The target is a ribonuclease PIN domain-containing protein from Candidatus Diapherotrites: MIYILDAAALLNNESFRFEEGDRYYTTSGVLSEWRDVRSRILAQSGIAQGALIITDPCPVSIEITMEKAEQSGTRLGGNDISLIALAAEFHSRREKFIVLTDDYSVQNVLKKIGVEFRGVMHRKIKGHRSFKGQE

The starting design is a 79-residue minibinder: SLRDIYRRASRLVRKIKAEGVSPEMLDMIFWAFDDPLEGAPLDLEEVGEELDAGALSEVEREFFRQFREKVESRLRRRQ

The predicted pose of the binder on its target:
Amino acid sequence: MIYILDAAALLNNESFRFEEGDRYYTTSGVLSEWRDVRSRILAQSGIAQGALIITDPCPVSIEITMEKAEQSGTRLGGNDISLIALAAEFHSRREKFIVLTDDYSVQNVLKKIGVEFRGVMHRKIKGHRSFKGQE
Amino acid sequence: SLRDIYRRASRLVRKIKAEGVSPEMLDMIFWAFDDPLEGAPLDLEEVGEELDAGALSEVEREFFRQFREKVESRLRRRQ
């Protein structure tokens, strides 16, 4: 399975692990948000193992995403915009993936695209649930 | 304004083609503009007049044709 990680994926989940057979992507902006020792060590280990790939969206994807955010009145920081733009690029290539994020503003935009996402902090006791954007 | 919305959408369409970005990115432009363009007239002559271009490129015409179709399809489902 492919996952695109928001900063909360490591910051809000001390049990997070890079699982064998899964592939993980995030932006350089999100990577820079992992400032605590635990998150940095985990991210560095994931990168060294080839499990976590740092990739940034192209400038046009960022421009398109900024346009959507402005029209919807959604306030999003630059790192959120870049993450959504990366997810939109994966979606346009018909990749199967899930975005891990707790940010409701990010989730709202992902819903409008039709991108599947899953929360990190508010999981049910019996396991994870993933949410798919409305069709 | 409606002219500004069309101008921004048309600029992004031309940019993805000129810079070699994947044509699949047209769907991204569609979702970025579907709210402000919903219910707007998508007549190609009107769009050309709004853009002061005289004529739209083939890529721009195809984008707005698909966009109109998606908007009309959405309206039919709401009935």
């Amino acid at each position: 399975m492919i996952y695109i990680l928001d900063a909360a994926a490591l910051l809000n989940n001390e049990s997070f692990r890079f699982e064998e057979g899964d592939r993980y992507y995030t932006t350089s902006g999100v990577l820079s948000e992992w400032r605590d020792v635990r998150s940095r060590i985990l991210a560095q280990s994931g990168i060294a193992q080839g499990a976590l790939i740092i990739t940034d969206p192209c400038p046009v994807s960022i421009e398109i995403t900024m346009e959507k955010a402005e029209q919807s009145g959604t306030r999003l920081g630059g790192n959120d915009i870049s993450l959504i733009a990366l997810a939109a690029e994966f979606h346009s290539r018909r990749e199967k993936f899930i975005v891990l994020t707790d940010d409701y503003s990010v989730q709202n935009v992902l819903k409008k695209i039709g991108v599947e996402f899953r929360g990190v902090m508010h999981r049910k006791i019996k396991g994870h649930r993933s949410f798919k954007g409305q069709e | 304004s409606l002219r500004d919305i069309y101008r921004r959408a048309s600029r992004l369409v031309r940019k993805i083609k000129a810079e070699g970005v994947s044509p699949e990115m047209l769907d991204m432009i569609f979702w970025a503009f579907d709210d402000p363009l919903e219910g707007a007239p998508l007549d190609l002559e009107e769009v050309g007049e709004e853009l002061d271009a005289g004529a739209l490129s083939e890529v721009e015409r195809e984008f707005f044709r698909q966009f109109r179709e998606k908007v009309e399809s959405r309206l039919r489902r709401r009935q």

The target site is mostly helical, comprising V60, S61, E63, I64, T65, E67, K68, Q71, I84, A88, E89, S92, R93, V109, K112 and I113, with C58 and R94 in loops. All structures and outcomes here are computed predictions, not laboratory measurements. Each variant mutates the working design, meaning the best binder design so far, and is compared with it.

## Variant 1

Problem: What does E24->D + A32->Y + F33->R do to the starting design?

Solution: It is predicted to destabilize the complex severely. These helix 2 positions originally touch target S92, K68 and the E67/Q71 pair, respectively. The variant has no reliable pose, so crowding by tyrosine is only a guess.

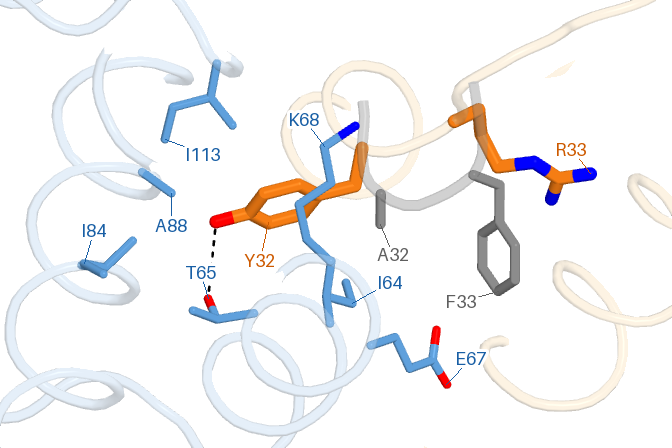
A32->Y and F33->R near target E67 and K68, with old side chains gray, new ones orange and target residues blue. These views use one predicted model apiece and draw its polar contacts as dashes; the text counts only contacts that most of the models share.

## Variant 2

Problem: How does R8->Q + L12->V + I16->N in helix 1 fare?

Solution: Predicted binding is much weaker, with no dependable pose. Glutamine cannot keep R8's salt bridge to target E67, valine may cover target I64 less well, and asparagine replaces a hydrophobic residue grazing target V60.

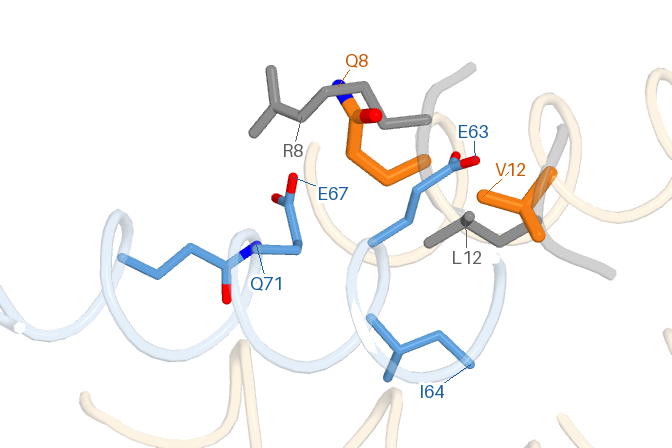
L12->V and R8->Q, overlaid on the earlier pose, near target I64 and E67.

## Variant 3

Problem: What follows from L12->I + A32->L?

Solution: This is a poorer predicted binder, and its placement is uncertain. Binder L12 rests on target I64, and A32 on target K68. Either isoleucine's different branching or leucine's extra bulk could disturb the fit.

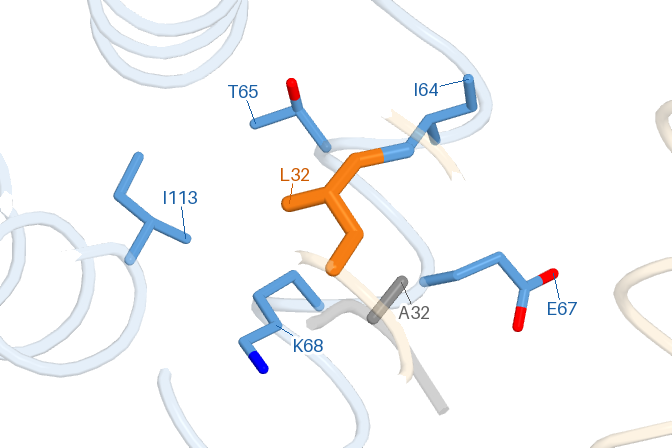
A32->L near target I64 and K68.

## Variant 4

Problem: How does M25->Y + A32->W affect the complex?

Solution: It is predicted to impair binding greatly, leaving no trustworthy pose. Rigid rings replace the flexible methionine against target S61 and E89 and the small alanine against target K68, where space may be limited.

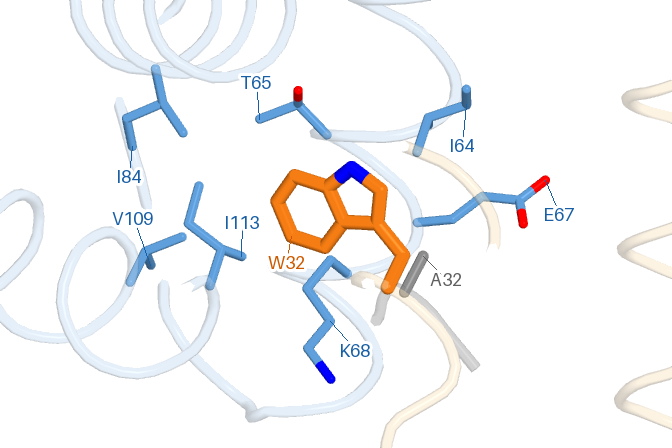
A32->W near target I64, K68 and I113.

## Variant 5

Problem: What is the effect of R11->N + E24->S + F33->N?

Solution: The variant is a far poorer predicted binder, without a settled pose. It removes the charge pairing with target E63 and shrinks the side chains touching target S92, E67 and Q71. Any of these could matter.

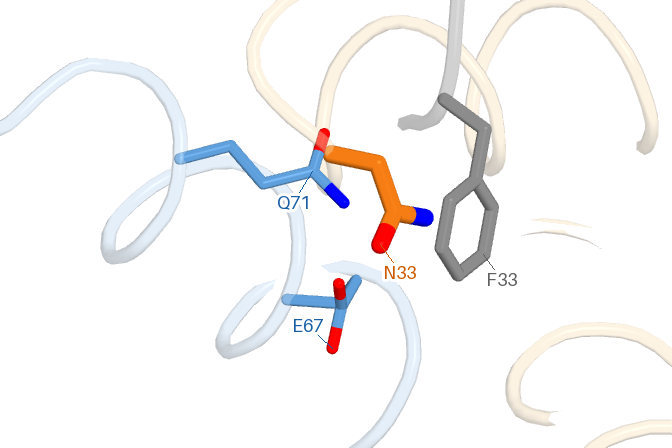
F33->N, overlaid on the earlier pose, near target E67 and Q71.

## Variant 6

Problem: How does R8->M + A32->H + P36->V compare?

Solution: Predicted binding is much weaker, and the docking is unresolved. Methionine cannot form a salt bridge with target E67, histidine adds bulk beside target K68, and valine replaces the proline against target Q71. Their effects cannot be separated.

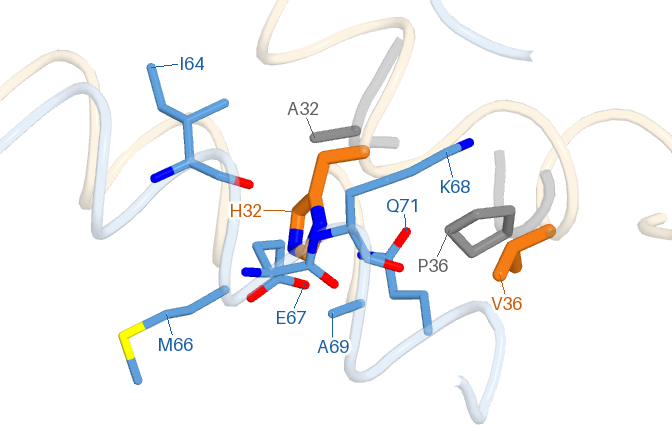
A32->H and P36->V, overlaid on the earlier pose, near target K68 and Q71.

## Variant 7

Problem: What happens with L12->F + R74->I?

Solution: The pair is predicted to stabilize the complex greatly and is carried forward. Where leucine touches target I64, phenylalanine also spans E63 and E67, plausibly covering their nonpolar stems. Binder M28 gains target E89, and binder W31 gains target T65. Position 74 in helix 4 makes no lasting contact, though an indirect contribution is possible.

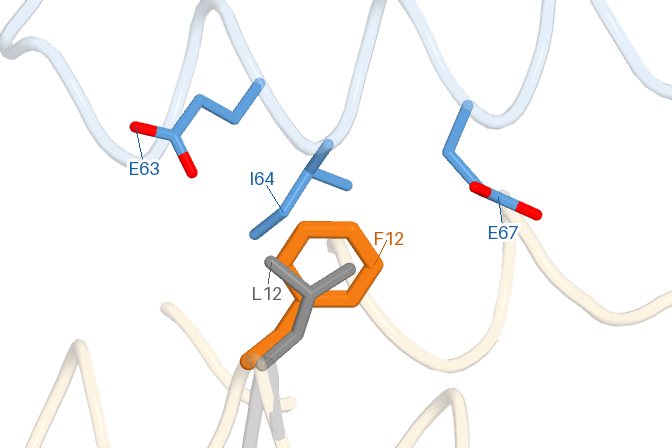
L12->F near target E63, I64 and E67.

## Variant 8

Problem: How does D27->E + M28->I in helix 2 fare?

Solution: It is predicted to impair binding sharply, with no reliable pose. Binder D27 pairs with target R94, while M28 lies against target S61, I64, A88 and E89. A longer acid might misalign the salt bridge, but neither mutation is tested alone.

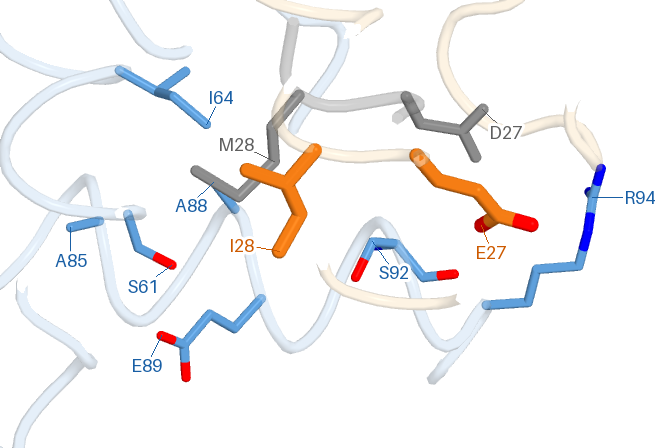
M28->I and D27->E near target I64, A88 and R94.

## Variant 9

Problem: What does D27->Y + F33->Y do?

Solution: Predicted binding is far weaker, and no clear pose emerges. Position 27 loses the charge that pairs with target R94, while the ring against target E67 and Q71 gains a hydroxyl that may fit poorly.

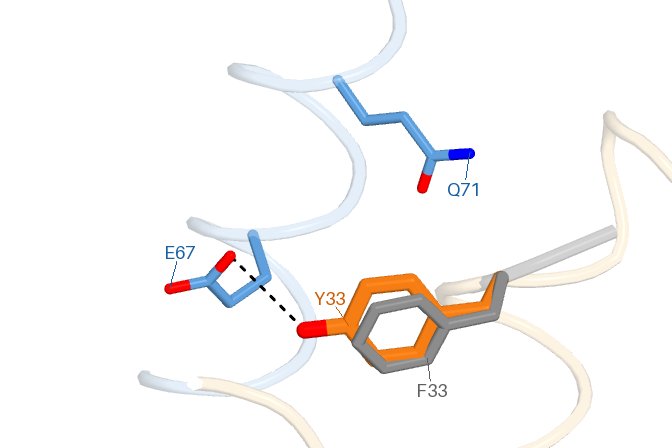
F33->Y near target E67 and Q71.

## Variant 10

Problem: What is the outcome of K15->A + V21->L?

Solution: This is a better predicted binder and becomes the working design. Position 15 trades its salt bridge with target E63 for contact with target V60, and loop residue 21 goes from grazing V60 to resting on it. Binder M25 gains target C58 and V60, while binder I29 loses target I64. Better burial of hydrophobic V60 may explain the gain.

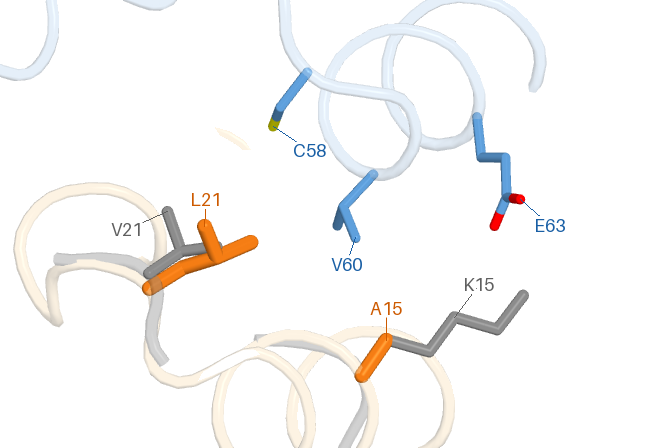
K15->A and V21->L near target C58, V60 and E63.

## Variant 11

Problem: How does S22->G + P41->D + V59->I compare?

Solution: It is predicted to improve binding and is kept. These positions, in binder loops and helix 4, have no steady target contact before or after, and binder M25 loses target C58. The contacts do not explain the gain.

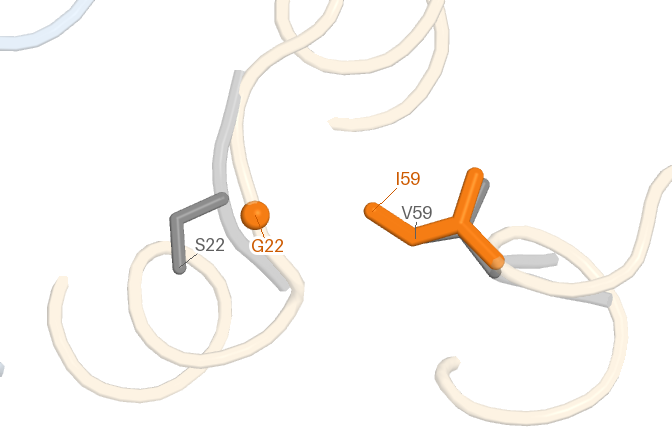
S22->G and V59->I, with no target residue close enough to draw.

## Variant 12

Problem: What follows from A32->W + D34->Y + D35->V?

Solution: It is predicted to destabilize the complex severely, leaving the pose uncertain. Both aspartates pair with target K68, and D35 also with target K112, which neutral replacements cannot do. Tryptophan may also crowd a spot where alanine only brushes the target.

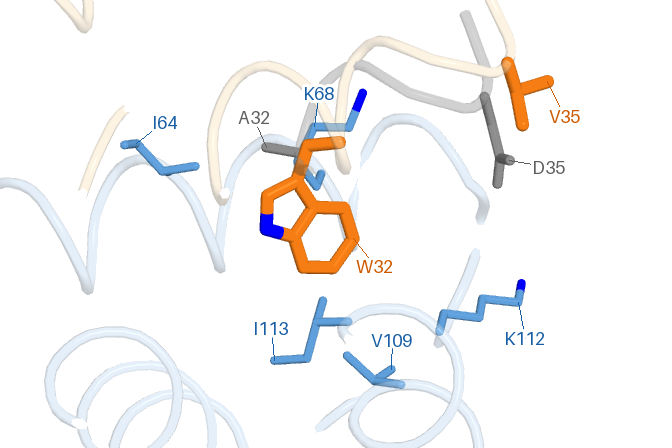
A32->W and D35->V near target K68 and K112.

## Variant 13

Problem: What is the effect of A15->V + F33->E?

Solution: The variant is a much poorer predicted binder, with no dependable pose. Valine adds bulk against target V60. Glutamate replaces the ring lying on target E67 and Q71, and may be repelled by E67.

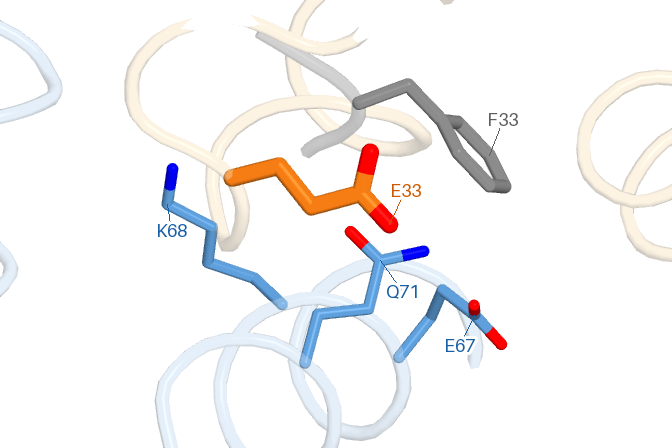
F33->E, overlaid on the earlier pose, near target E67 and Q71.

## Variant 14

Problem: What happens with M28->I + L56->D + F64->K?

Solution: Predicted binding is stronger, and all three mutations are carried forward. Residue 28 keeps target I64, A88 and E89 and exchanges S61 for S92. Binder I29 regains target I64, and binder W31 reaches target V109. Binder positions 56 and 64 make no steady contact. Isoleucine is evidently tolerated here, casting suspicion on D27->E in variant 8, although the backgrounds differ.

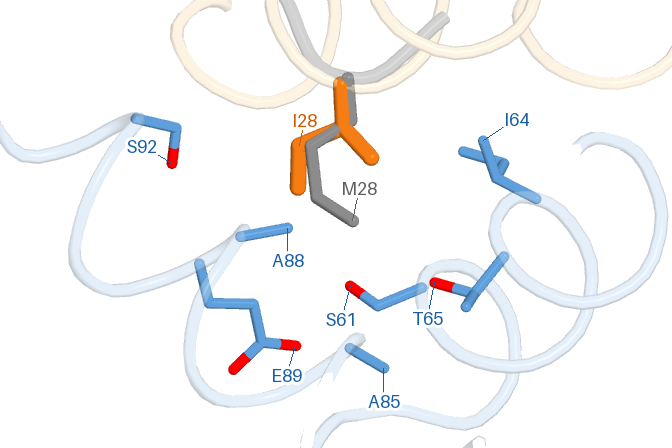
M28->I near target I64, A88, E89 and S92.

## Variant 15

Problem: How does F12->W + D35->L fare?

Solution: It is predicted to impair binding greatly. Tryptophan keeps target E63 and I64 but loses E67. Leucine only brushes target K68, forfeiting the salt bridges to K68 and K112. Binder I29 and W31 also lose target I64 and I84, respectively, suggesting a looser fit.

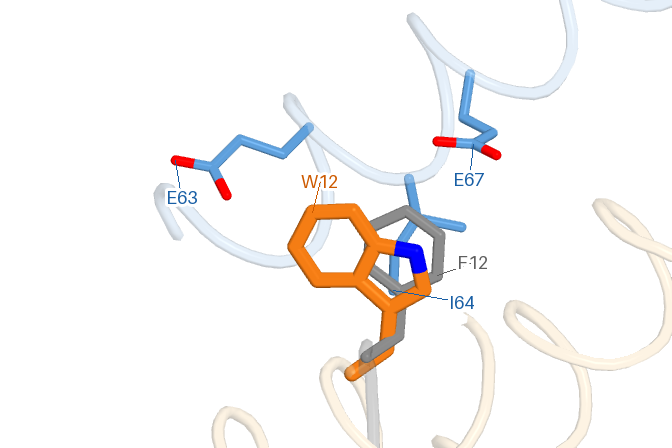
F12->W near target E63, I64 and E67.

## Variant 16

Problem: What does E19->V + L21->M do?

Solution: Predicted binding is much weaker. Valine, in helix 1, settles on target V60, which glutamate only grazes. However, residue 21 shifts from V60 to target C58, and binder M25 loses V60 too. The new arrangement may cover that patch less well.

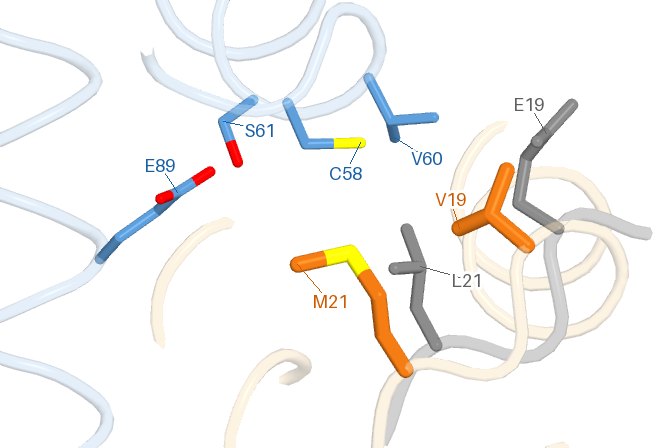
L21->M and E19->V near target C58 and V60.

## Variant 17

Problem: What is the outcome of A15->K + P36->L?

Solution: Predicted binding is essentially unchanged, so the working design stays. Lysine keeps target V60 and restores the salt bridge to target E63. Leucine touches target Q71 as proline does, and binder A32 gains a backbone hydrogen bond to Q71. Extra polar contacts need not help, perhaps because water competes for them.

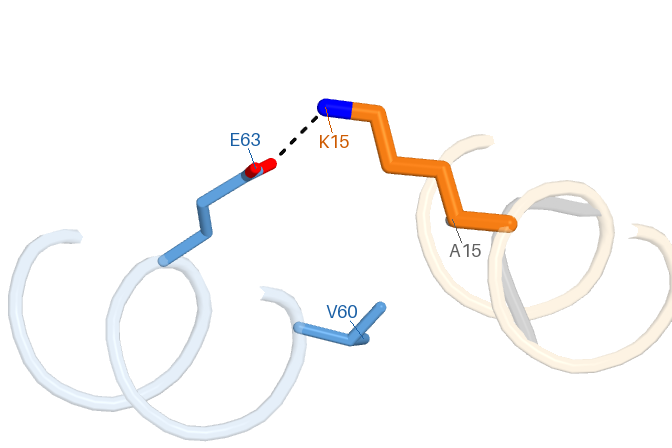
A15->K near target V60 and E63.

## Variant 18

Problem: How does E24->Y + I28->V + F33->T compare?

Solution: It is predicted to destabilize the complex markedly. Tyrosine keeps target S92, adding a backbone hydrogen bond to it and contact with target R94. But valine retains only target A88, threonine loses target E67, and binder L21 and M25 leave target V60. The lost packing probably outweighs the gains.

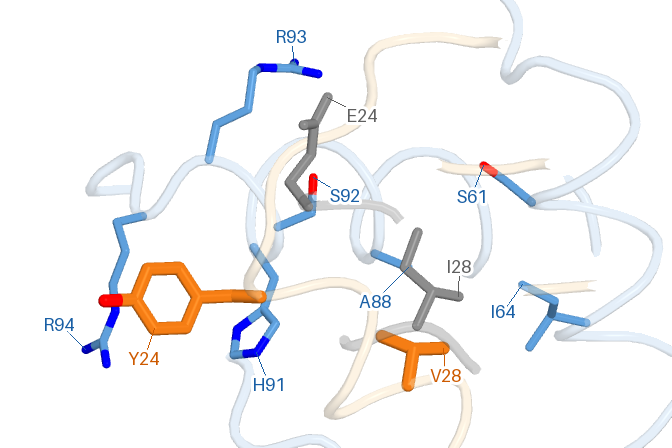
I28->V and E24->Y near target A88, S92 and R94.

## What the target wants

The best design is variant 14, which includes the mutations of variants 7, 10 and 11. It is a far better predicted binder than the start, with a confidently modelled interface: SLRDIYRRASRFVRAIKAEGLGPEMLDIIFWAFDDPLEGADLDLEEVGEELDAGADSEIEREFKRQFREKVESILRRRQ

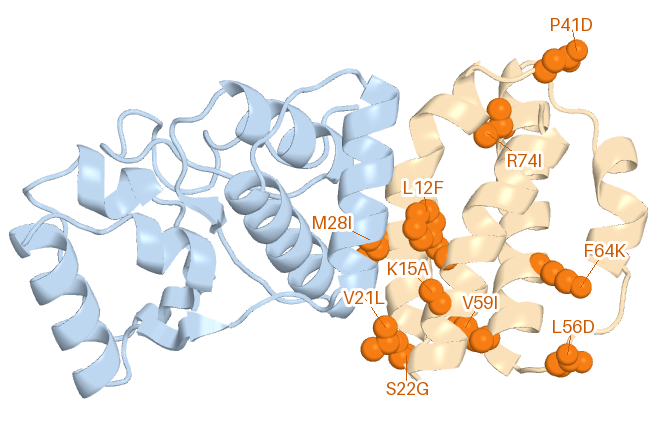
The final complex, with the target pale blue, the binder pale orange and side chains that differ from the start as orange spheres.

The predictions favor hydrophobic coverage of target V60 and I64. Binder A15, L21 and M25 cover V60, while F12, I28 and I29 meet I64. Binder W31 lies against target T65, K68, I84, V109 and I113, and F33 rests on target E67. Around this core, they favor complementary charges: binder R8 with target E67, D27 with target R94, and D35 with target K68 and K112. A salt bridge from position 15 appears optional.

The predictions disfavor enlarging binder A32, replacing F33, shrinking residue 28 to valine, pulling residue 21 off target V60 or removing those core-flanking charges. Because mutations always come in groups, these preferences remain inferences.